Antibody Fv substitutions against a Bacillota methyltransferase

An asparagine on a helix of the target, a methyltransferase from Bacillota, stood out in the starting complex because both chains of the antibody Fv formed hydrogen bonds with it. Around it lay leucines and several lysines. All structures here were computed, and every binding outcome is a prediction from a modelled interface, not a measurement.

Target: MSNYVYILKCGDGSLYTGYTTDLKKRLKAHNDGIASKYTASHLPVKMVFSEECIDKSDALKKEYFIKTLTRENKIKLIQNKLSLQNLYDKYLLKNNEKRK

Starting design: VH: QVQLVQSGAEVKKPGASVKVSCKASGYNSEYRYIHWVRQAPGQGLEWMGRILLKVNDIKYAPRLQDRVTMTRDTSTSTVYMELSSLRSEDTAVYYCARNEGSSLGYWGQGTTVTVSS VL: DVVMTQSPLSLPVTLGQPASISCKSSQSLLFDDGDTFLNWFQQRPGQSPRRLIYWVSTRASGVPDRFSGSGSGTDFTLKISRVEAEDVGVYYCMQLLEFPYTFGQGTRLEIK

A model of the two together, with the target as the first chain:
Amino acid sequence: MSNYVYILKCGDGSLYTGYTTDLKKRLKAHNDGIASKYTASHLPVKMVFSEECIDKSDALKKEYFIKTLTRENKIKLIQNKLSLQNLYDKYLLKNNEKRK
Amino acid sequence: QVQLVQSGAEVKKPGASVKVSCKASGYNSEYRYIHWVRQAPGQGLEWMGRILLKVNDIKYAPRLQDRVTMTRDTSTSTVYMELSSLRSEDTAVYYCARNEGSSLGYWGQGTTVTVSS
Amino acid sequence: DVVMTQSPLSLPVTLGQPASISCKSSQSLLFDDGDTFLNWFQQRPGQSPRRLIYWVSTRASGVPDRFSGSGSGTDFTLKISRVEAEDVGVYYCMQLLEFPYTFGQGTRLEIK
Repeated sequence: MSNYVYILKCGDGSLYTGYTTDLKKRLKAHNDGIASKYTASHLPVKMVFSEECIDKSDALKKEYFIKTLTRENKIKLIQNKLSLQNLYDKYLLKNNEKRK
Repeated sequence: QVQLVQSGAEVKKPGASVKVSCKASGYNSEYRYIHWVRQAPGQGLEWMGRILLKVNDIKYAPRLQDRVTMTRDTSTSTVYMELSSLRSEDTAVYYCARNEGSSLGYWGQGTTVTVSS
Repeated sequence: DVVMTQSPLSLPVTLGQPASISCKSSQSLLFDDGDTFLNWFQQRPGQSPRRLIYWVSTRASGVPDRFSGSGSGTDFTLKISRVEAEDVGVYYCMQLLEFPYTFGQGTRLEIK
């Protein structure tokens, strides 16, 4: 079973971040207005980024991490200019150091 | 201990292909990107691309993307770099390096590839 | 592509004296969380590169404390407080923020 994190570009140009096991089904559900209250009110949506993750835990944590990024850096991620994994690895180290 | 062990030296003719292996061992190796970096004689370092062992996540340097292919074998913890349509300027030492903390923390011993007519 | 420019390219140094190597990036290497994805590597004659410093100023395990890194944004410096014979080699800076990843040209450190 594959696990994906993704970004949608909404009708108003806003960006929506999510998780799924099936990119095609999830995109259809969003455009049918049944996946999220936010995207249902900002249709149509287009998938502009996706990345396969190691497992569900990895995907959910990366989803949260992407939501913490600025719009500028989400756009760089969409443009394939940044490595999600490199950015996330540093994010994890900072969080572990705070626990200490 | 993290260790990267590469295949042996190769001598090739122009137009041929070469496939270099890098076996990664040690803690968490399957969850780390392996990068390929080459160094022509007397020259600096050039990043070629990276690959993840665990899932199919590959990035190539744009200047080489038409000629480089990176593959993986998870059962042996080995990644491969294949460079096709070799030219004399592809003569270099080819290194694999493991991504660690947003850096390249561990390096293989290098594989010399010589392209001569 | 982010261009990394080192200076000097050749650095002769007297044993026991300090050395300083500059690295400049064509664009900022600063990210949202305040971190900067700038690395330094050492390559001794006939050897593979080894990591010296990452995130501008963090020394890798096993690297002597005579090595230090500093800088911000686009301007970075590697310093060796007291050069030893074993420090002979080529030093590279590298950015790991934006694809494609890029190295500086290298600085050859020699004992004069």

Numbering runs sequentially along each chain, not by an antibody scheme. The asparagine, target N86, bonded with heavy-chain N99 and S102 and light-chain Y101. Each mutant was built on and compared with the reference, the best design so far.

The first mutant changed light-chain D to Y at position 32 and E to Q at position 98. Relative to the starting reference, this made the predicted interaction far weaker. D32 in CDR-L1 had hydrogen-bonded to target T70 and N73, and E98 in CDR-L3 had formed a salt bridge with target K76. The mutant could not be placed reliably, so a cost from removing these acids was only an inference.

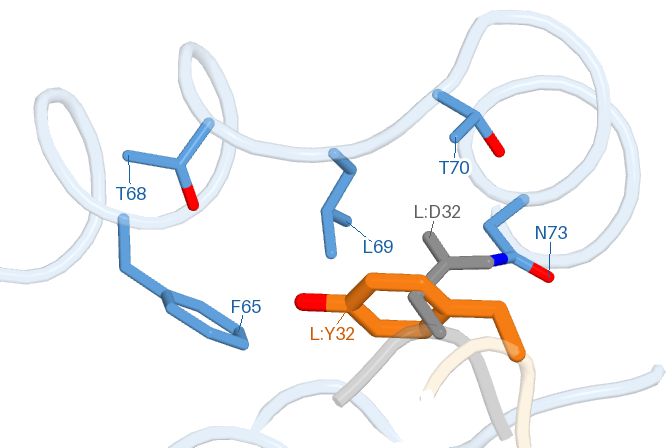
Light-chain D to Y at position 32, with the old side chain gray, the new one orange, and target residues including T70 and N73 blue. These views use one predicted model apiece and draw its polar contacts as dashes; the description keeps to bonds found in a majority of the models.

Heavy-chain K to P at position 54, with light-chain F to N at position 31 and F to L at position 99, left the modelled hold much looser. K54 had rested against target I54, F31 against target L69, N73 and L87, and F99 against target L82 and S83. No dependable complex emerged. Losing the rings may have uncovered the leucines, and proline may have distorted CDR-H2.

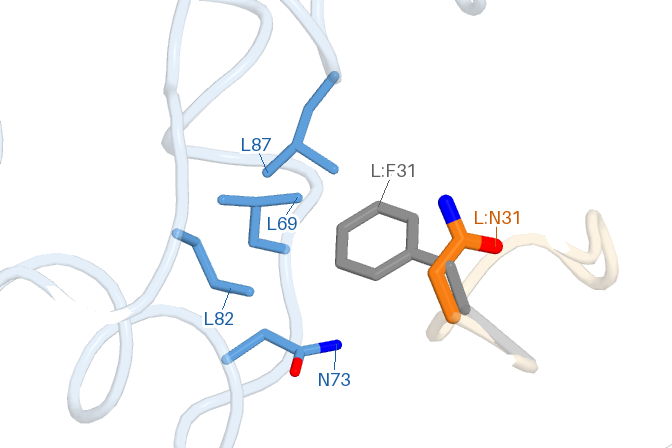
Light-chain F to N at position 31, laid onto the earlier design's pose beside target L69, N73, L82 and L87.

The mutant bearing heavy-chain Y to E at position 31 and G to L at position 101 was predicted to stick better than the reference, and replaced it. E31 in CDR-H1 kept the tyrosine's contact with target I54, while position 101 in CDR-H3 went from grazing target L93 to grazing D89. Heavy-chain S102 and light-chain F37 settled against target N86, although light-chain D35 lost its salt bridge to target K90. The benefit may have been indirect and belonged to the pair.

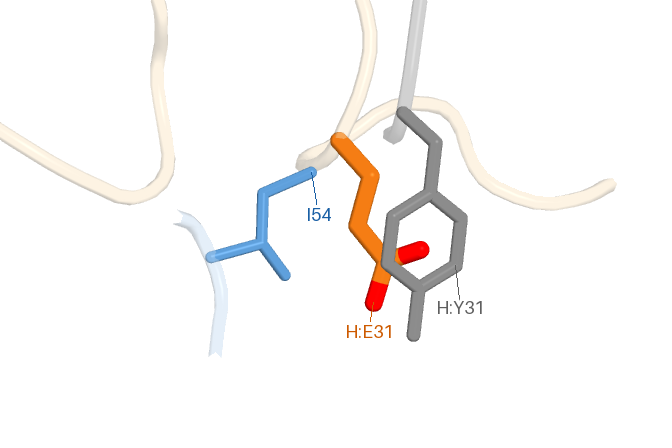
Heavy-chain Y to E at position 31, beside target I54.

The mutant with heavy-chain E to L at position 31 and light-chain F to V at position 31 was a far weaker predicted binder than the new reference. Its placement was uncertain. E31 had touched target I54, and valine was probably too short to span target L69, N73 and L87 as the ring had.

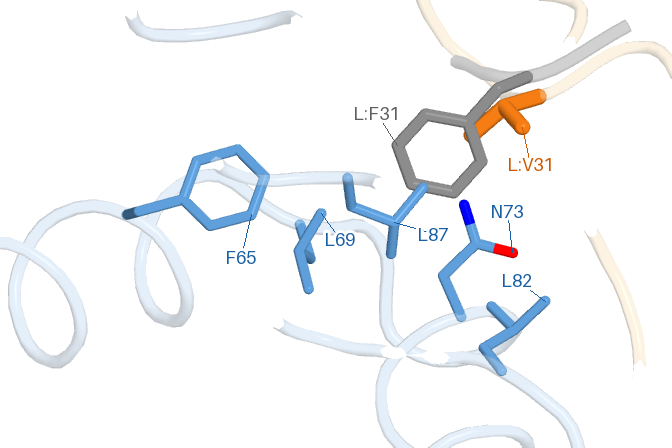
Light-chain F to V at position 31, among target F65, L69, N73, L82 and L87.

In predicted binding, light-chain G to D at position 34, F to Y at position 37 and Y to F at position 101 were together an improvement, and this mutant became the reference. D34 formed a salt bridge with target K94, where glycine had made no lasting contact. Y37 kept the ring against target N86, L87 and K90. F101, lacking a hydroxyl, gave up hydrogen bonds to target S83 and N86 but leaned on S83. Light-chain F31 also reached target L82, while light-chain D32, D33 and E98 lost polar links to target N73, K94 and K76, respectively. Better packing may have outweighed those losses.

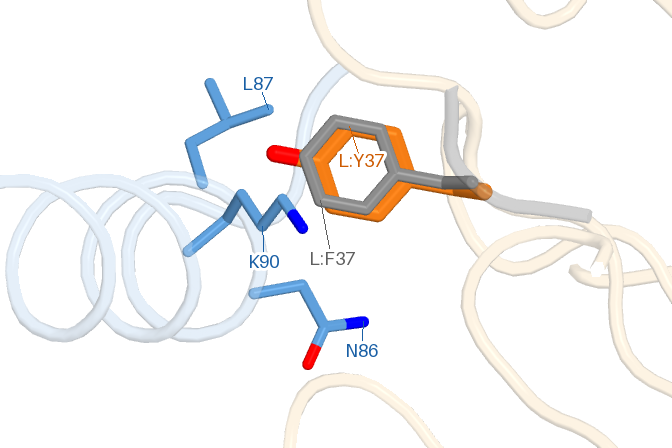
Light-chain F to Y at position 37, beside target N86, L87 and K90.

Relative to that reference, light-chain D to F at position 32 and F to L at position 99 made the computed interaction much weaker. F32 lay against target L69, where the aspartate had only brushed T70 and N73, and heavy-chain R50 gained a hydrogen bond to target S83. L99 kept the backbone hydrogen bond to target K81 but lost the packing against L82 and S83, plausibly the greater cost.

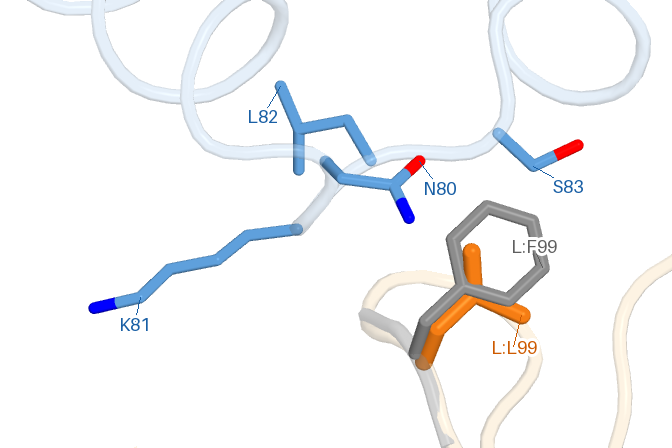
Light-chain F to L at position 99, beside target N80, K81, L82 and S83.

Heavy-chain N to L at position 99, with light-chain F to Y at position 31 and D to G at position 34, left the predicted hold far looser. The model gave no trustworthy arrangement. Leucine could not replace the side-chain hydrogen bond to target N86, nor glycine the salt bridge to target K94, and tyrosine added a hydroxyl to a ring that had sat among leucines.

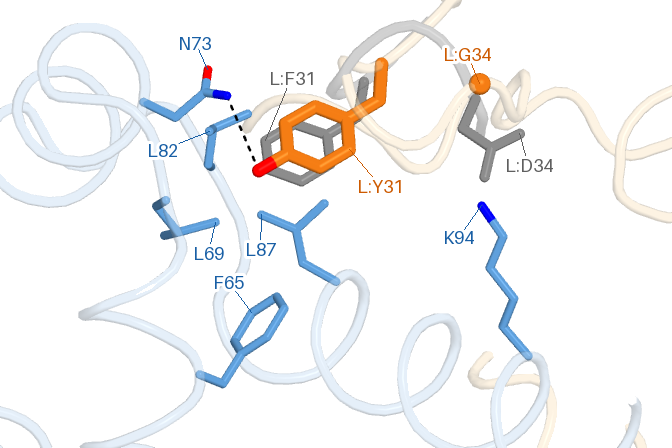
Light-chain F to Y at position 31 and D to G at position 34, with target L69, N73, L82, L87 and K94.

The mutant bearing heavy-chain V to H at position 55 and light-chain L to N at position 96 was expected to stick much worse than the reference. H55 kept valine's contact with target E52 and added hydrogen bonds to it and the C53 backbone. N96 retained a backbone bond to target N86. However, light-chain F31, D35 and Y37 lost packing against target L82, K94 and K90, respectively, suggesting a poorer fit of CDR-L1.

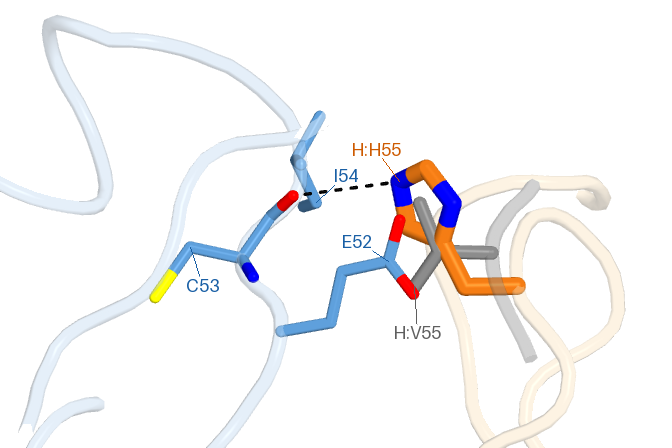
Heavy-chain V to H at position 55, beside target E52, C53 and I54.

The mutant with heavy-chain N to K at position 56 and light-chain F to S at position 101 was a much weaker binder in the model. Position 56 only skimmed target E52 either way, despite the added positive charge. The small serine lost the ring's contact with target S83, and heavy-chain S102 lost its backbone hydrogen bond to target D89. New packing of light-chain L96 against target N86 apparently did not compensate.

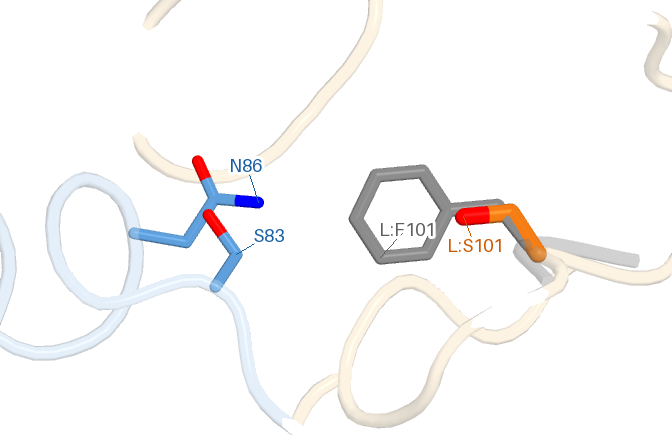
Light-chain F to S at position 101, near target S83 and N86.

For predicted binding, heavy-chain K to M at position 54 with light-chain Y to L at position 37 was a large step backward. K54 had met target I54, and Y37 had covered target N86, L87 and K90. The new contacts were unresolved, but a branched leucine may have been a poor replacement for a flat ring.

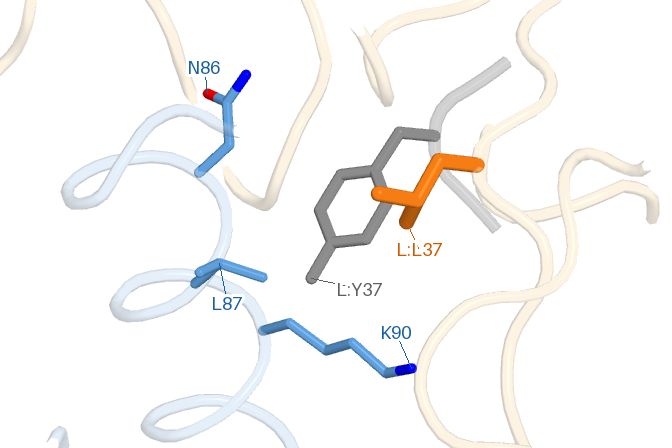
Light-chain Y to L at position 37, beside target N86, L87 and K90.

Relative to the reference, heavy-chain E to F at position 31 and V to Y at position 55 made the modelled interaction far weaker. F31 still touched target I54, and Y55 extended from target E52 to C53 and hydrogen-bonded to the I54 backbone. Yet heavy-chain K54 left target I54, heavy-chain K59 lost its bond to target N80, and light-chain F31 left target L82. The added bulk may have shifted the Fv.

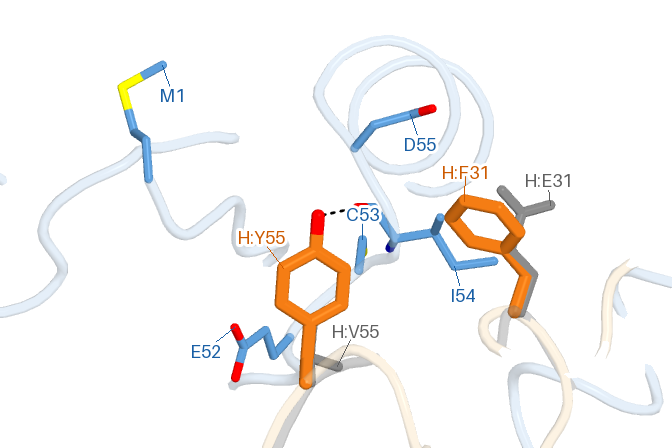
Heavy-chain V to Y at position 55 and E to F at position 31, near target E52, C53, I54 and D55.

Heavy-chain K to Y at position 59, with light-chain E to D at position 98 and F to W at position 99, left the computed hold much looser. K59 had hydrogen-bonded to target N80, while E98 had made only glancing contact. Tryptophan may have been too bulky for phenylalanine's place on target L82 and S83, though no reliable structure showed this.

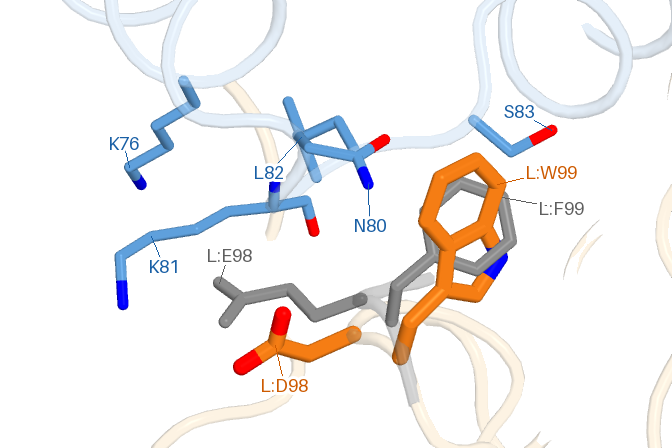
Light-chain F to W at position 99 and E to D at position 98, near target K76, N80, K81, L82 and S83.

The mutant bearing heavy-chain L to D at position 52 and light-chain Y to F at position 37 was predicted to stick far worse. D52 lost leucine's faint contact with target I54, whereas F37 kept all of tyrosine's partners. Heavy-chain R32 replaced heavy-chain E31 against I54 and bonded to target Q85, but approached the like charge of target K62. Heavy-chain S102 also lost its bond to target D89. These rearrangements may have mattered more than the missing hydroxyl.

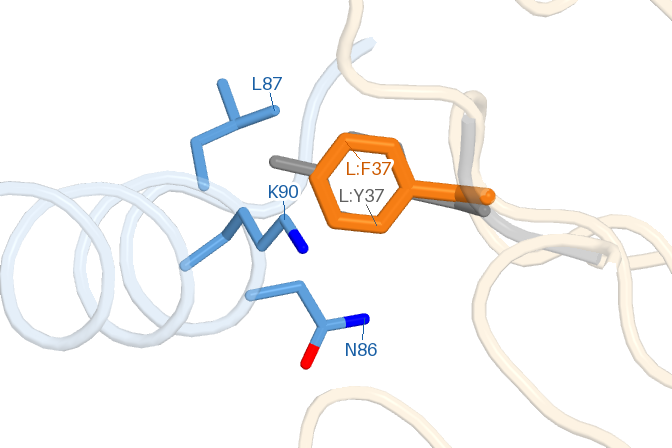
Light-chain Y to F at position 37, beside target N86, L87 and K90.

The mutant with heavy-chain N to R at position 56 and light-chain L to S at position 97 was a much weaker predicted binder than the reference. R56 lost even the slight touch on target E52. Serine only grazed target L82, where leucine had packed, and light-chain F31 withdrew from it too. Light-chain D32 and E98 regained polar links to target N73 and K76, apparently a poor trade for that hydrophobic cover.

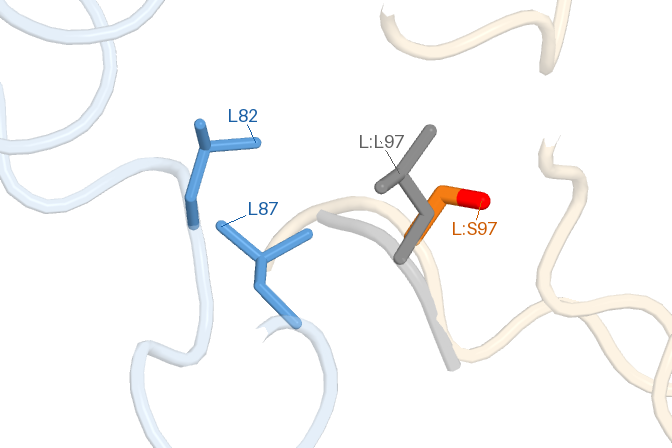
Light-chain L to S at position 97, near target L82 and L87.

In computed binding, heavy-chain D to L at position 57 and L to E at position 104, with light-chain F to Y at position 31, were a large step backward. D57 had sat near the like charge of target E51, and L104 had made no lasting target contact. No credible placement was found. Any relief from repulsion may have been outweighed by the new charge in CDR-H3 or by a hydroxyl among the target leucines.

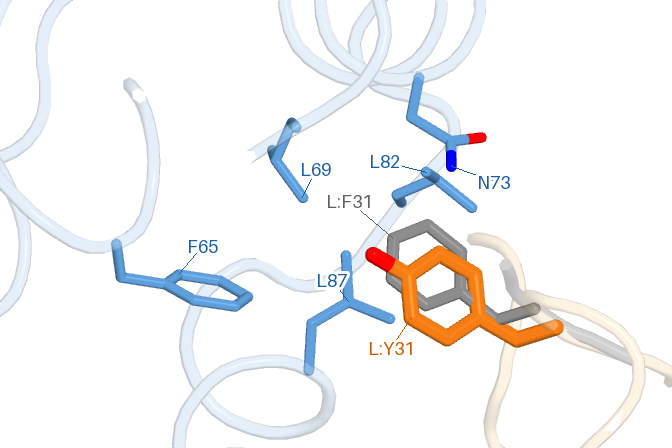
Light-chain F to Y at position 31, among target F65, L69, N73, L82 and L87.

Relative to the reference, heavy-chain E to L at position 31 and light-chain F to Y at position 101 made the predicted interaction far weaker. L31 stayed against target I54, and Y101 exchanged packing at target S83 for a hydrogen bond to N86. Heavy-chain S102 lost its bond to target D89 and light-chain Y37 its contact with target K90, so the hydroxyl may have disturbed the fit along this helix.

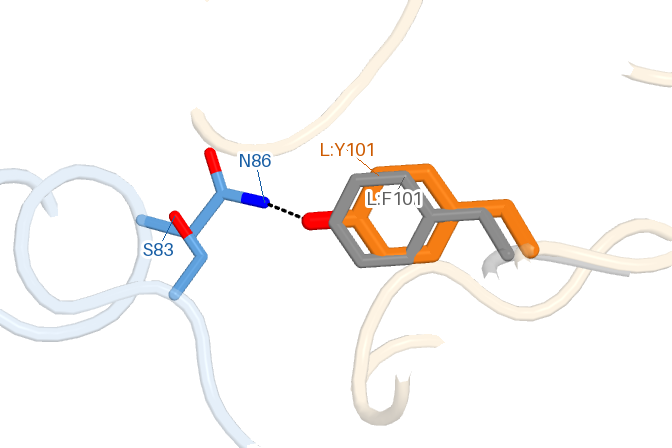
Light-chain F to Y at position 101, near target S83 and N86.

Heavy-chain S to D at position 102 and light-chain Y to A at position 37 left the expected hold much looser. S102 had bonded to target N86 and D89, and Y37 had lain across target N86, L87 and K90. The geometry remained uncertain, but aspartate may have repelled D89, and alanine was probably too small to stand in for the ring.

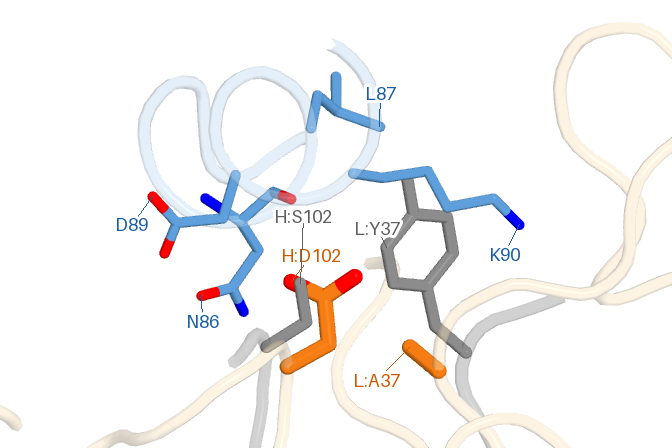
Heavy-chain S to D at position 102 and light-chain Y to A at position 37, with target N86, L87, D89 and K90.

The mutant bearing heavy-chain E to T at position 30 and light-chain V to A at position 56 was predicted to stick better than the reference, and replaced it. Neither position, in CDR-H1 and CDR-L2 respectively, touched the target consistently before or after, so the contacts did not explain the gain.

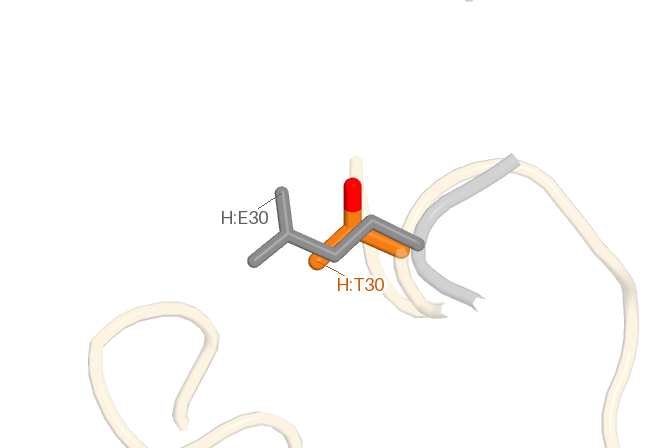
Heavy-chain E to T at position 30, with no target residue near enough to draw.

This mutant was the best overall, with far better predicted binding than the start. Its substitutions gave heavy-chain T30, E31 and L101, and light-chain D34, Y37, A56 and F101.

Final design: VH: QVQLVQSGAEVKKPGASVKVSCKASGYNSTERYIHWVRQAPGQGLEWMGRILLKVNDIKYAPRLQDRVTMTRDTSTSTVYMELSSLRSEDTAVYYCARNELSSLGYWGQGTTVTVSS VL: DVVMTQSPLSLPVTLGQPASISCKSSQSLLFDDDDTYLNWFQQRPGQSPRRLIYWASTRASGVPDRFSGSGSGTDFTLKISRVEAEDVGVYYCMQLLEFPFTFGQGTRLEIK

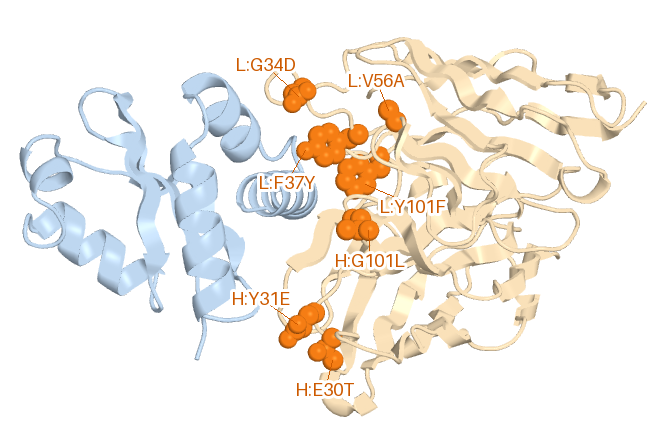
The whole final complex, with the target pale blue, the binder pale orange, and side chains that differ from the start as orange spheres.

The predictions favored small polar partners for target N86, namely heavy-chain N99 and S102, with the S102 backbone also bonding to target D89. Over target L69, L82 and L87 they favored hydrophobic cover from light-chain F31, L97 and F99. Light-chain Y37 and W55 laid aromatic rings against target K90, and light-chain D34 and D35 offered negative charge to target K94. Phenylalanine appeared preferable at light-chain position 101, while heavy-chain E31, K54 and V55 met the edge at target E52 and I54.

Because substitutions always came in groups, each preference remained an inference. The predictions argued against shrinking the side chains at light-chain positions 31, 37, 97 and 99, adding a hydroxyl to light-chain F31, enlarging light-chain F99, or putting rings at light-chain position 32 or heavy-chain position 55. Extra polar bonds did not appear to repay lost packing around target L82.